# Antibody Fv variants against the molybdopterin synthase sulfur carrier subunit

The target was the molybdopterin synthase sulfur carrier subunit from Gammaproteobacteria, a small protein that carries sulfur on its C-terminal glycine during molybdenum cofactor synthesis.

Target sequence: MITVLFFAQTRELVGTDQVQVESRFTTVDALREHLAAQEGKWSLALEAGKLLAAVNQAIVPLDTKLNDGDEVAFFPPVTGG

Starting Fv: VH: QVQLQESGPGLVKPSETLSLTCTVSGFSIRYAYWQWVRQAPGKGLEWLGVILVPAGPHYNTPFTSRLTISVDTSKNQFSLKLSSVTAADTAVYYCARSTFDGIAHWGQGTLVTVSS VL: EIVLTQSPDFQSVTPKEKVTITCRASQSVGSYLHWYQQKPDQSPKLLIKHASTLESGIPSRFSGSGSGTDFTLTINSLEAEDAATYYCQQTRDLPVTFGQGTKLEIK

A model of the two together, with the target as the first chain:
Amino acid sequence: MITVLFFAQTRELVGTDQVQVESRFTTVDALREHLAAQEGKWSLALEAGKLLAAVNQAIVPLDTKLNDGDEVAFFPPVTGG
Amino acid sequence: QVQLQESGPGLVKPSETLSLTCTVSGFSIRYAYWQWVRQAPGKGLEWLGVILVPAGPHYNTPFTSRLTISVDTSKNQFSLKLSSVTAADTAVYYCARSTFDGIAHWGQGTLVTVSS
Amino acid sequence: EIVLTQSPDFQSVTPKEKVTITCRASQSVGSYLHWYQQKPDQSPKLLIKHASTLESGIPSRFSGSGSGTDFTLTINSLEAEDAATYYCQQTRDLPVTFGQGTKLEIK
Repeated sequence: MITVLFFAQTRELVGTDQVQVESRFTTVDALREHLAAQEGKWSLALEAGKLLAAVNQAIVPLDTKLNDGDEVAFFPPVTGG
Repeated sequence: QVQLQESGPGLVKPSETLSLTCTVSGFSIRYAYWQWVRQAPGKGLEWLGVILVPAGPHYNTPFTSRLTISVDTSKNQFSLKLSSVTAADTAVYYCARSTFDGIAHWGQGTLVTVSS
Repeated sequence: EIVLTQSPDFQSVTPKEKVTITCRASQSVGSYLHWYQQKPDQSPKLLIKHASTLESGIPSRFSGSGSGTDFTLTINSLEAEDAATYYCQQTRDLPVTFGQGTKLEIK
């Protein structure tokens, strides 16, 4: 299982602070795409060009490989640029 | 409903460390960006830095060697430590919630005087 | 670092006049430009977010315009309570920066 946490505006858009997902995604970006496919504001919240990610409290590129038991955080940049 | 309150010593000696705490109520500190801004008497606003729990802190360039911002999620507080202070660090210090949408939630501010 | 330059630094104004304050950014900030009012011994108060969006609870005599590098805060029909210092702020890039401030006083 992978724990996915949401922070700041991303959390407000998706309407939850965390979800649990199966460990079947090879990268952070694959996980992001899966979650972004849901209805509501998920695609807006998880839009790749404006999203930062951390794995186990370290900021990483979206192409970073995931392992079972990882904690993934998604959040917007602090600025608009 | 979100409220922020600065606390800490109002007087700090030159060369020592200025230490402040911001207590947040009405919102879990874990889930937002938090920042410190200061204002020297009669001067403008100066942004010091920001923190988000999963991202860590980011400091304004002049302060990178002296400034530490940290979060204590168990107490719903975040803090500022500024080392090696001089009279130039005398200011009102504000804690605030940070977003790229502007700052709607500010603390009251606390004056810190650096003086022998 | 994006420098914000406000004009004027100071203005003495008569009630009911239209007041215009400008903020110029050293490089484009898109619409990530916000305006604050600060009265003596008070925290800054958000007036306008994203160049032109009025914050909830702010009187409609305040308005903002502009994008990119040139921005304007307008007070239509100034009231005595509007005597304050006004700051622009950009949140496009780190570090976050403020303009130097514009002080409005009532004649």

The site included strand residues F7, A73 and F75, helix residues R11 and E12, and the tail from P76 to G81. Numbering is sequential along each chain and follows no antibody scheme. All structures and binding effects described here were inferred by computation, and none was measured.

## Trial 1: heavy-chain F27R/A55V

In the starting design, heavy-chain F27 in CDR-H1 grazed target R11, and A55 in CDR-H2 rested on target F75. With F27R/A55V in place, the Fv was predicted to bind worse, so the start remained the working design.

The variant could not be placed reliably on the target, and neither mutation could be blamed individually.

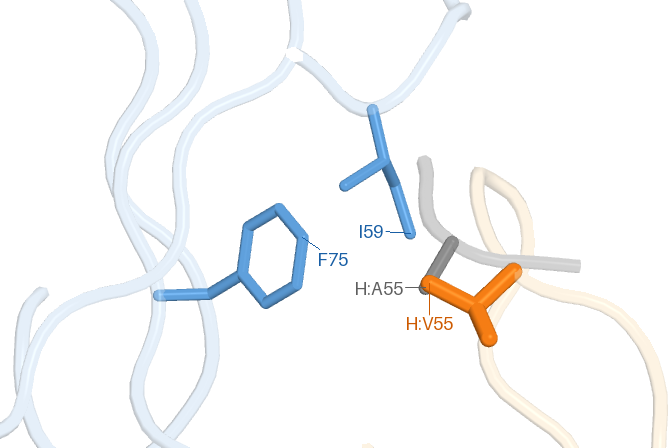
Heavy-chain A55V is shown with target I59 and F75, with the old side chain gray, the new one orange and target residues blue. Here and below, any dashes link polar atoms that lie close in one sampled model; the text counts only contacts that most of the models share.

## Trial 2: light-chain R92L

Light-chain R92 in CDR-L3 made backbone hydrogen bonds to target T79 and G81 and lay against G81. With R92L, binding was expected to be comparable, and the mutation was not kept.

Leucine preserved both bonds and also touched target G80. Elsewhere, heavy-chain A55 reached target I59, while heavy-chain F100 lost target Q9. The position probably tolerated the swap because its hydrogen bonds came from the main chain.

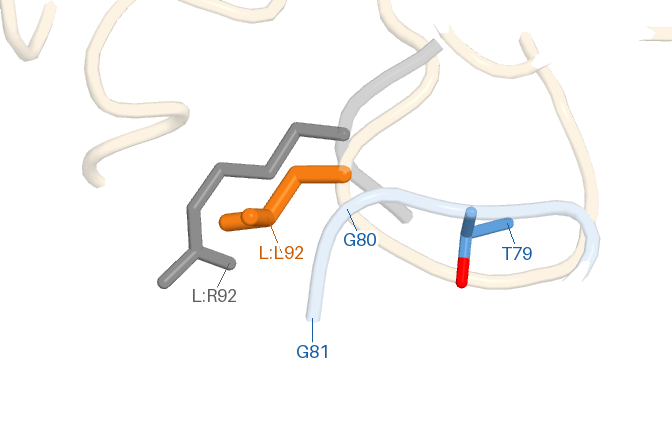
Light-chain R92L is shown with target T79, G80 and G81.

## Trial 3: heavy-chain Y33L

Heavy-chain Y33 in CDR-H1 packed against target A8, P77 and V78 and hydrogen-bonded to the backbone of P76 and V78. Predicted binding after Y33L was much weaker, and tyrosine stayed.

No dependable pose emerged. Leucine has neither the ring nor the hydroxyl, so it presumably gave up both packing and polar anchoring on the tail.

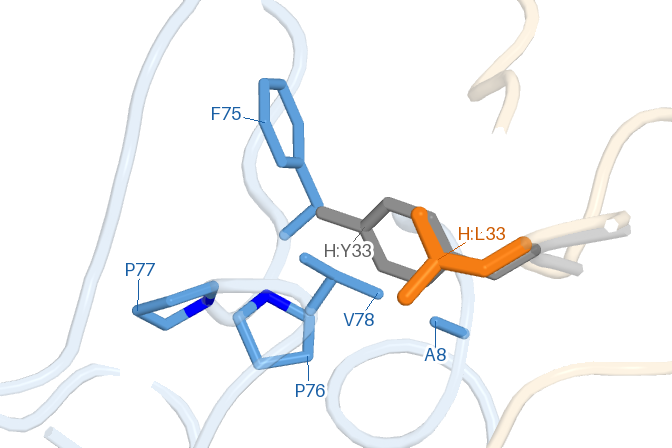
Heavy-chain Y33L is laid onto the earlier pose, with target A8, F75, P76, P77 and V78.

## Trial 4: heavy-chain L52R

Heavy-chain L52 in CDR-H2 sat against target F7 and F75. For the L52R variant, computed affinity fell far below that of the working design, which was retained.

The bound arrangement was uncertain, but burying a charged group in this hydrophobic patch would likely be costly.

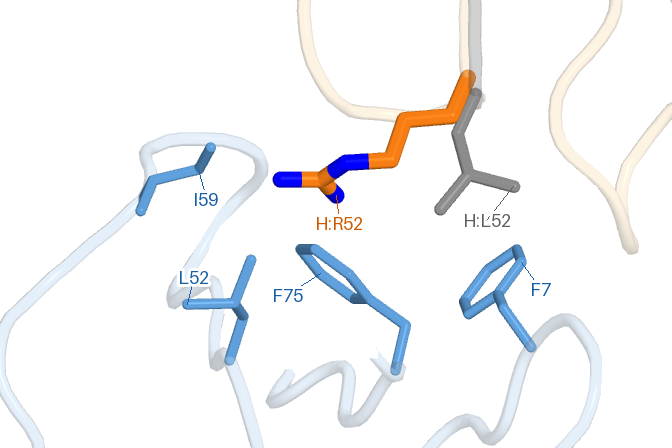
Heavy-chain L52R is laid onto the earlier pose, with the target's own F7, L52, I59 and F75.

## Trial 5: heavy-chain Y31D/Y33I

Heavy-chain Y31 in CDR-H1 contacted target F7, R11 and D17, with a hydrogen bond to D17 and a main-chain one to A8. Heavy-chain Y33 held target A8 and the tail. Y31D/Y33I was predicted to compromise binding severely and was dropped.

Modelling gave no trustworthy complex. Losing Y33 might have been enough, given trial 3, but the aspartate's share could not be separated.

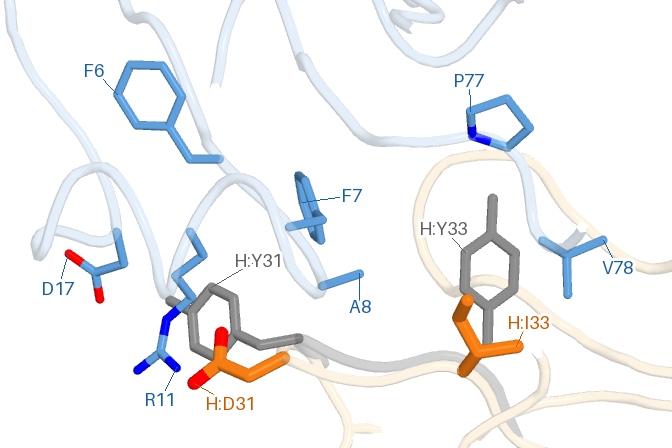
Heavy-chain Y31D/Y33I is laid onto the earlier pose, with target F7, A8, R11, D17, P77 and V78.

## Trial 6: heavy-chain Y33M

Methionine replaced heavy-chain Y33, which bridged target A8 and the P76 to V78 stretch. With Y33M in place, the Fv was expected to bind far worse, leaving the working design unchanged.

Again the pose was unresolved. A flexible hydrophobic side chain apparently could not stand in for tyrosine, although the trials did not distinguish the ring's role from the hydroxyl's.

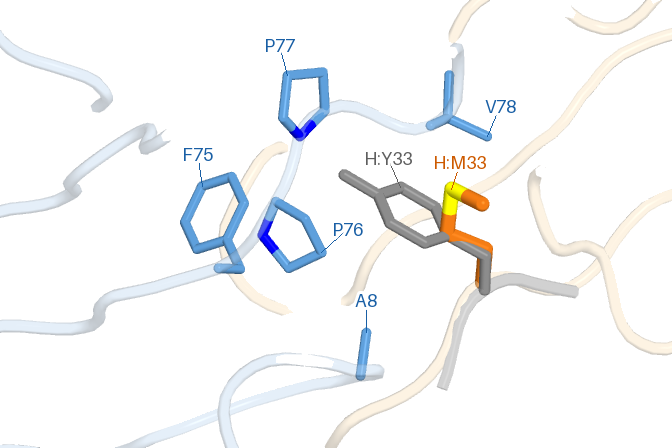
Heavy-chain Y33M is laid onto the earlier pose, with target A8, F75, P76, P77 and V78.

## Trial 7: heavy-chain R30E

Heavy-chain R30 in CDR-H1 only brushed target L5 and F7. With R30E, binding was predicted to be much poorer, and arginine was kept.

No reliable pose was obtained, and such light contacts did not explain the size of the loss. The charge reversal may have brought repulsion from this acidic target.

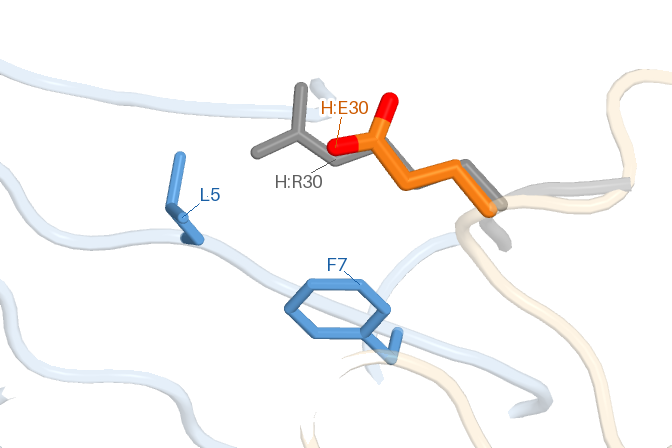
Heavy-chain R30E is laid onto the earlier pose, with target L5 and F7.

## Trial 8: heavy-chain Y31F

This mutation removed the hydroxyl from heavy-chain Y31, which lay against target F7, R11 and D17 and hydrogen-bonded to D17. Modelled binding after Y31F was much stronger, and the variant became the working design.

Phenylalanine kept the packing and the main-chain bond to target A8, losing only the bond to D17. Possibly the hydroxyl had cost more to strip of water than that bond repaid; the contacts alone did not account for the gain.

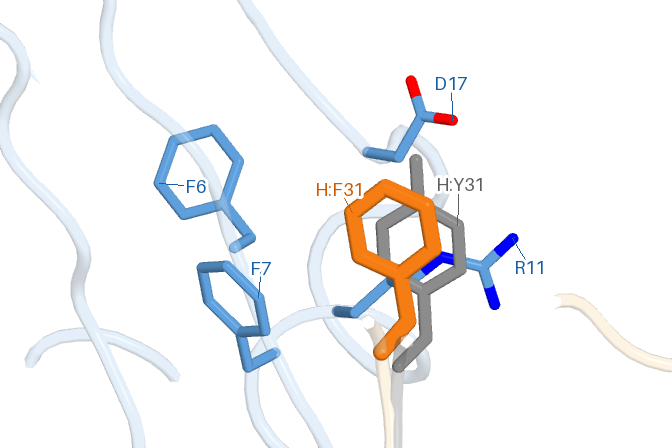
Heavy-chain Y31F is shown with target F6, F7, R11 and D17.

## Trial 9: heavy-chain F100V/light-chain R92Y

Heavy-chain F100 in CDR-H3 touched target Q9, V78, T79 and G80, while light-chain R92 bonded through its backbone to target T79 and G81. For the F100V/R92Y variant, predicted affinity rose, and both mutations were carried forward.

Valine touched only target T79, and tyrosine reproduced the arginine's contacts. Heavy-chain Y33 lost its hydrogen bond to target V78 in this model. A smaller CDR-H3 residue may have eased crowding of the tail, but this trial isolated neither mutation.

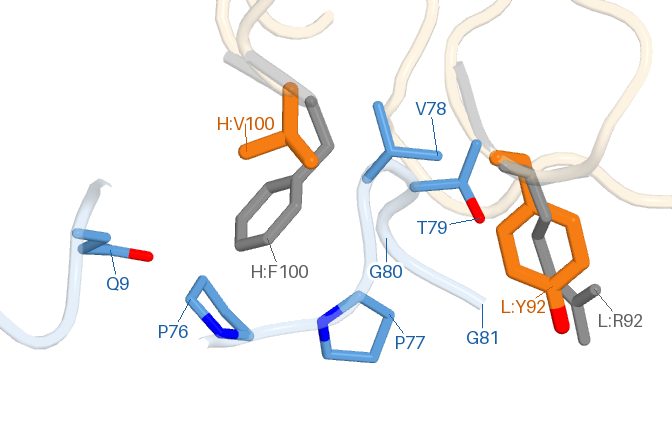
Heavy-chain F100V and light-chain R92Y are shown with target Q9 and P76 to G81.

## Trial 10: heavy-chain V100Y

Heavy-chain V100 contacted only target T79. V100Y was expected to compromise binding, so valine remained.

Tyrosine reached target Q9, V78, T79 and G80, as phenylalanine had. Broader contact was therefore no guarantee of a better fit, and an aromatic ring here may have been too bulky for the tail to settle comfortably.

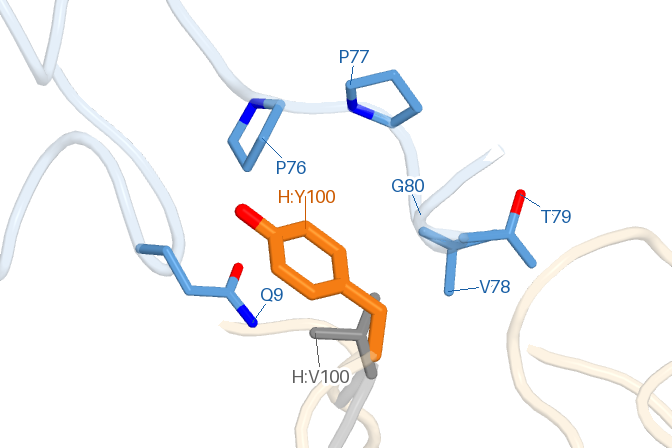
Heavy-chain V100Y is shown with target Q9 and P76 to G80.

## Trial 11: heavy-chain A32E/light-chain Y32L

Heavy-chain A32 in CDR-H1 had no consistent target contact, and light-chain Y32 in CDR-L1 lay against target G80. With A32E/Y32L in place, the Fv was predicted to bind better, and both mutations joined the working design.

Leucine kept the G80 contact. The glutamate sat near the like-charged target E12, and the salt bridge between heavy-chain R97 and that residue disappeared. These changes looked unfavorable and did not explain the gain, which could not be assigned to either mutation.

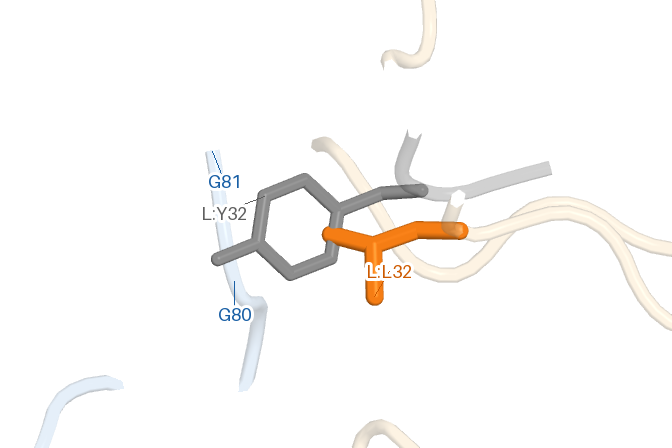
Light-chain Y32L is shown with target G80 and G81.

## Trial 12: heavy-chain R30L

In the working design, heavy-chain R30 lightly touched target L5, F7 and E71. With R30L, binding was computed to be poorer, and the mutation was set aside.

Leucine packed against target F7 but carried no charge. Together with trial 7, this suggested that arginine contributed electrostatic attraction, perhaps toward target E71.

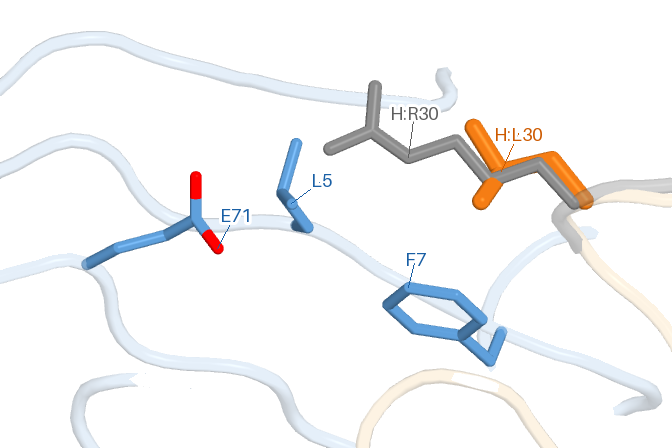
Heavy-chain R30L is shown with target L5, F7 and E71.

## Trial 13: heavy-chain R30N/A55I

Heavy-chain R30 skimmed target L5, F7 and E71, and heavy-chain A55 sat against target I59 and F75. Predicted binding after R30N/A55I was far weaker, and neither mutation was kept.

Asparagine only grazed target F7. Isoleucine retained the alanine's partners, but neighboring heavy-chain P54 lost contact with target A73 and F75. Added bulk may have lifted CDR-H2 off the strands, compounding the lost charge, though the two effects were not separated.

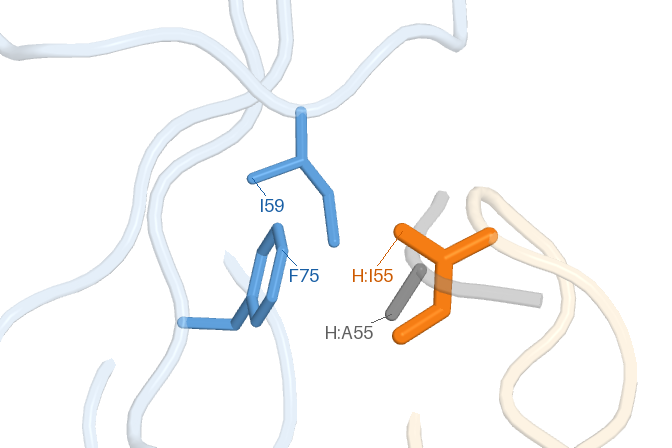
Heavy-chain A55I is shown with target I59 and F75.

## Trial 14: heavy-chain L52V/light-chain D93N

Heavy-chain L52 spanned target F7 and F75, while light-chain D93 in CDR-L3 made marginal contact with target T79. L52V/D93N was predicted to impair binding greatly, and the working design stood.

The variant had no well-defined pose. Valine may have been too short to reach both rings, but a contribution from D93N could not be excluded.

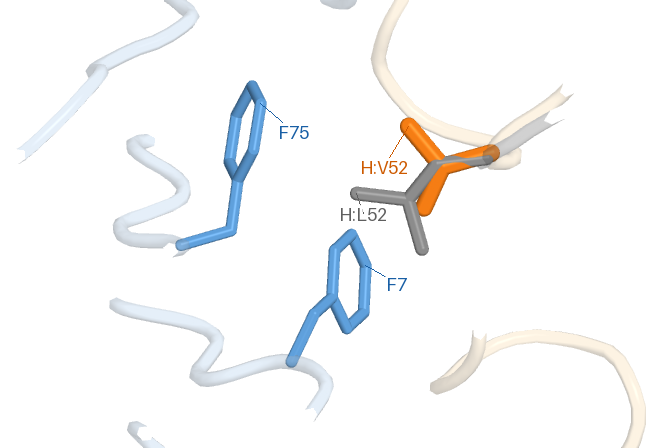
Heavy-chain L52V is shown with target F7 and F75.

## Trial 15: light-chain T91Q

Light-chain T91 in CDR-L3 shared a main-chain hydrogen bond with target G80. For the T91Q variant, computed affinity stayed about level, and threonine was retained.

Glutamine kept that bond and added one to the backbone of target V78, while heavy-chain V50 lost its packing on V78. The gain and loss may have cancelled.

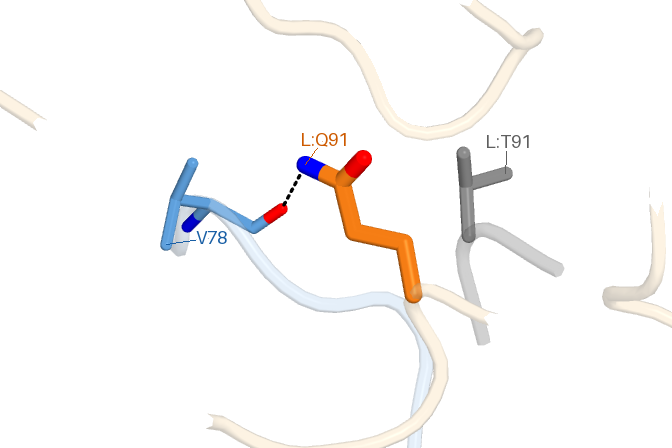
Light-chain T91Q is shown with target V78.

## The final design and the target's preferences

The best design came from trial 11 and was predicted to bind far better than the start. It carried heavy-chain Y31F/A32E/F100V and light-chain Y32L/R92Y. Its interface was modelled with confidence and again included the bond from heavy-chain Y33 to target V78.

Final Fv: VH: QVQLQESGPGLVKPSETLSLTCTVSGFSIRFEYWQWVRQAPGKGLEWLGVILVPAGPHYNTPFTSRLTISVDTSKNQFSLKLSSVTAADTAVYYCARSTVDGIAHWGQGTLVTVSS VL: EIVLTQSPDFQSVTPKEKVTITCRASQSVGSLLHWYQQKPDQSPKLLIKHASTLESGIPSRFSGSGSGTDFTLTINSLEAEDAATYYCQQTYDLPVTFGQGTKLEIK

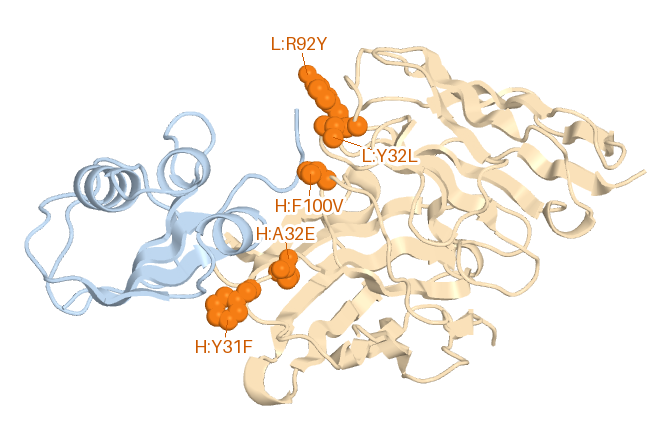
The final complex is shown with the target pale blue, the Fv pale orange and side chains that differ from the start as orange spheres.

Around target F7 and F75, the predictions favored closely fitted hydrophobic residues on the heavy chain: phenylalanine at 31, leucine at 52, and P54 beside a small alanine at 55. At the edge of this patch they favored arginine at heavy-chain 30, probably for its charge.

Along the target's tail, they favored tyrosine at heavy-chain 33 and a compact valine at heavy-chain 100. Light-chain 91 and 92 held the tail through backbone hydrogen bonds and tolerated the side chains tried. Heavy-chain E32 and light-chain L32 were supported only as a pair.

On the heavy chain, the predictions argued against aliphatic replacements for Y33, arginine at 52, an acidic or neutral residue at 30, and tyrosine at 31 or 100. Valine at 52 and branched residues at 55 also looked best avoided, though these were tried only alongside other mutations.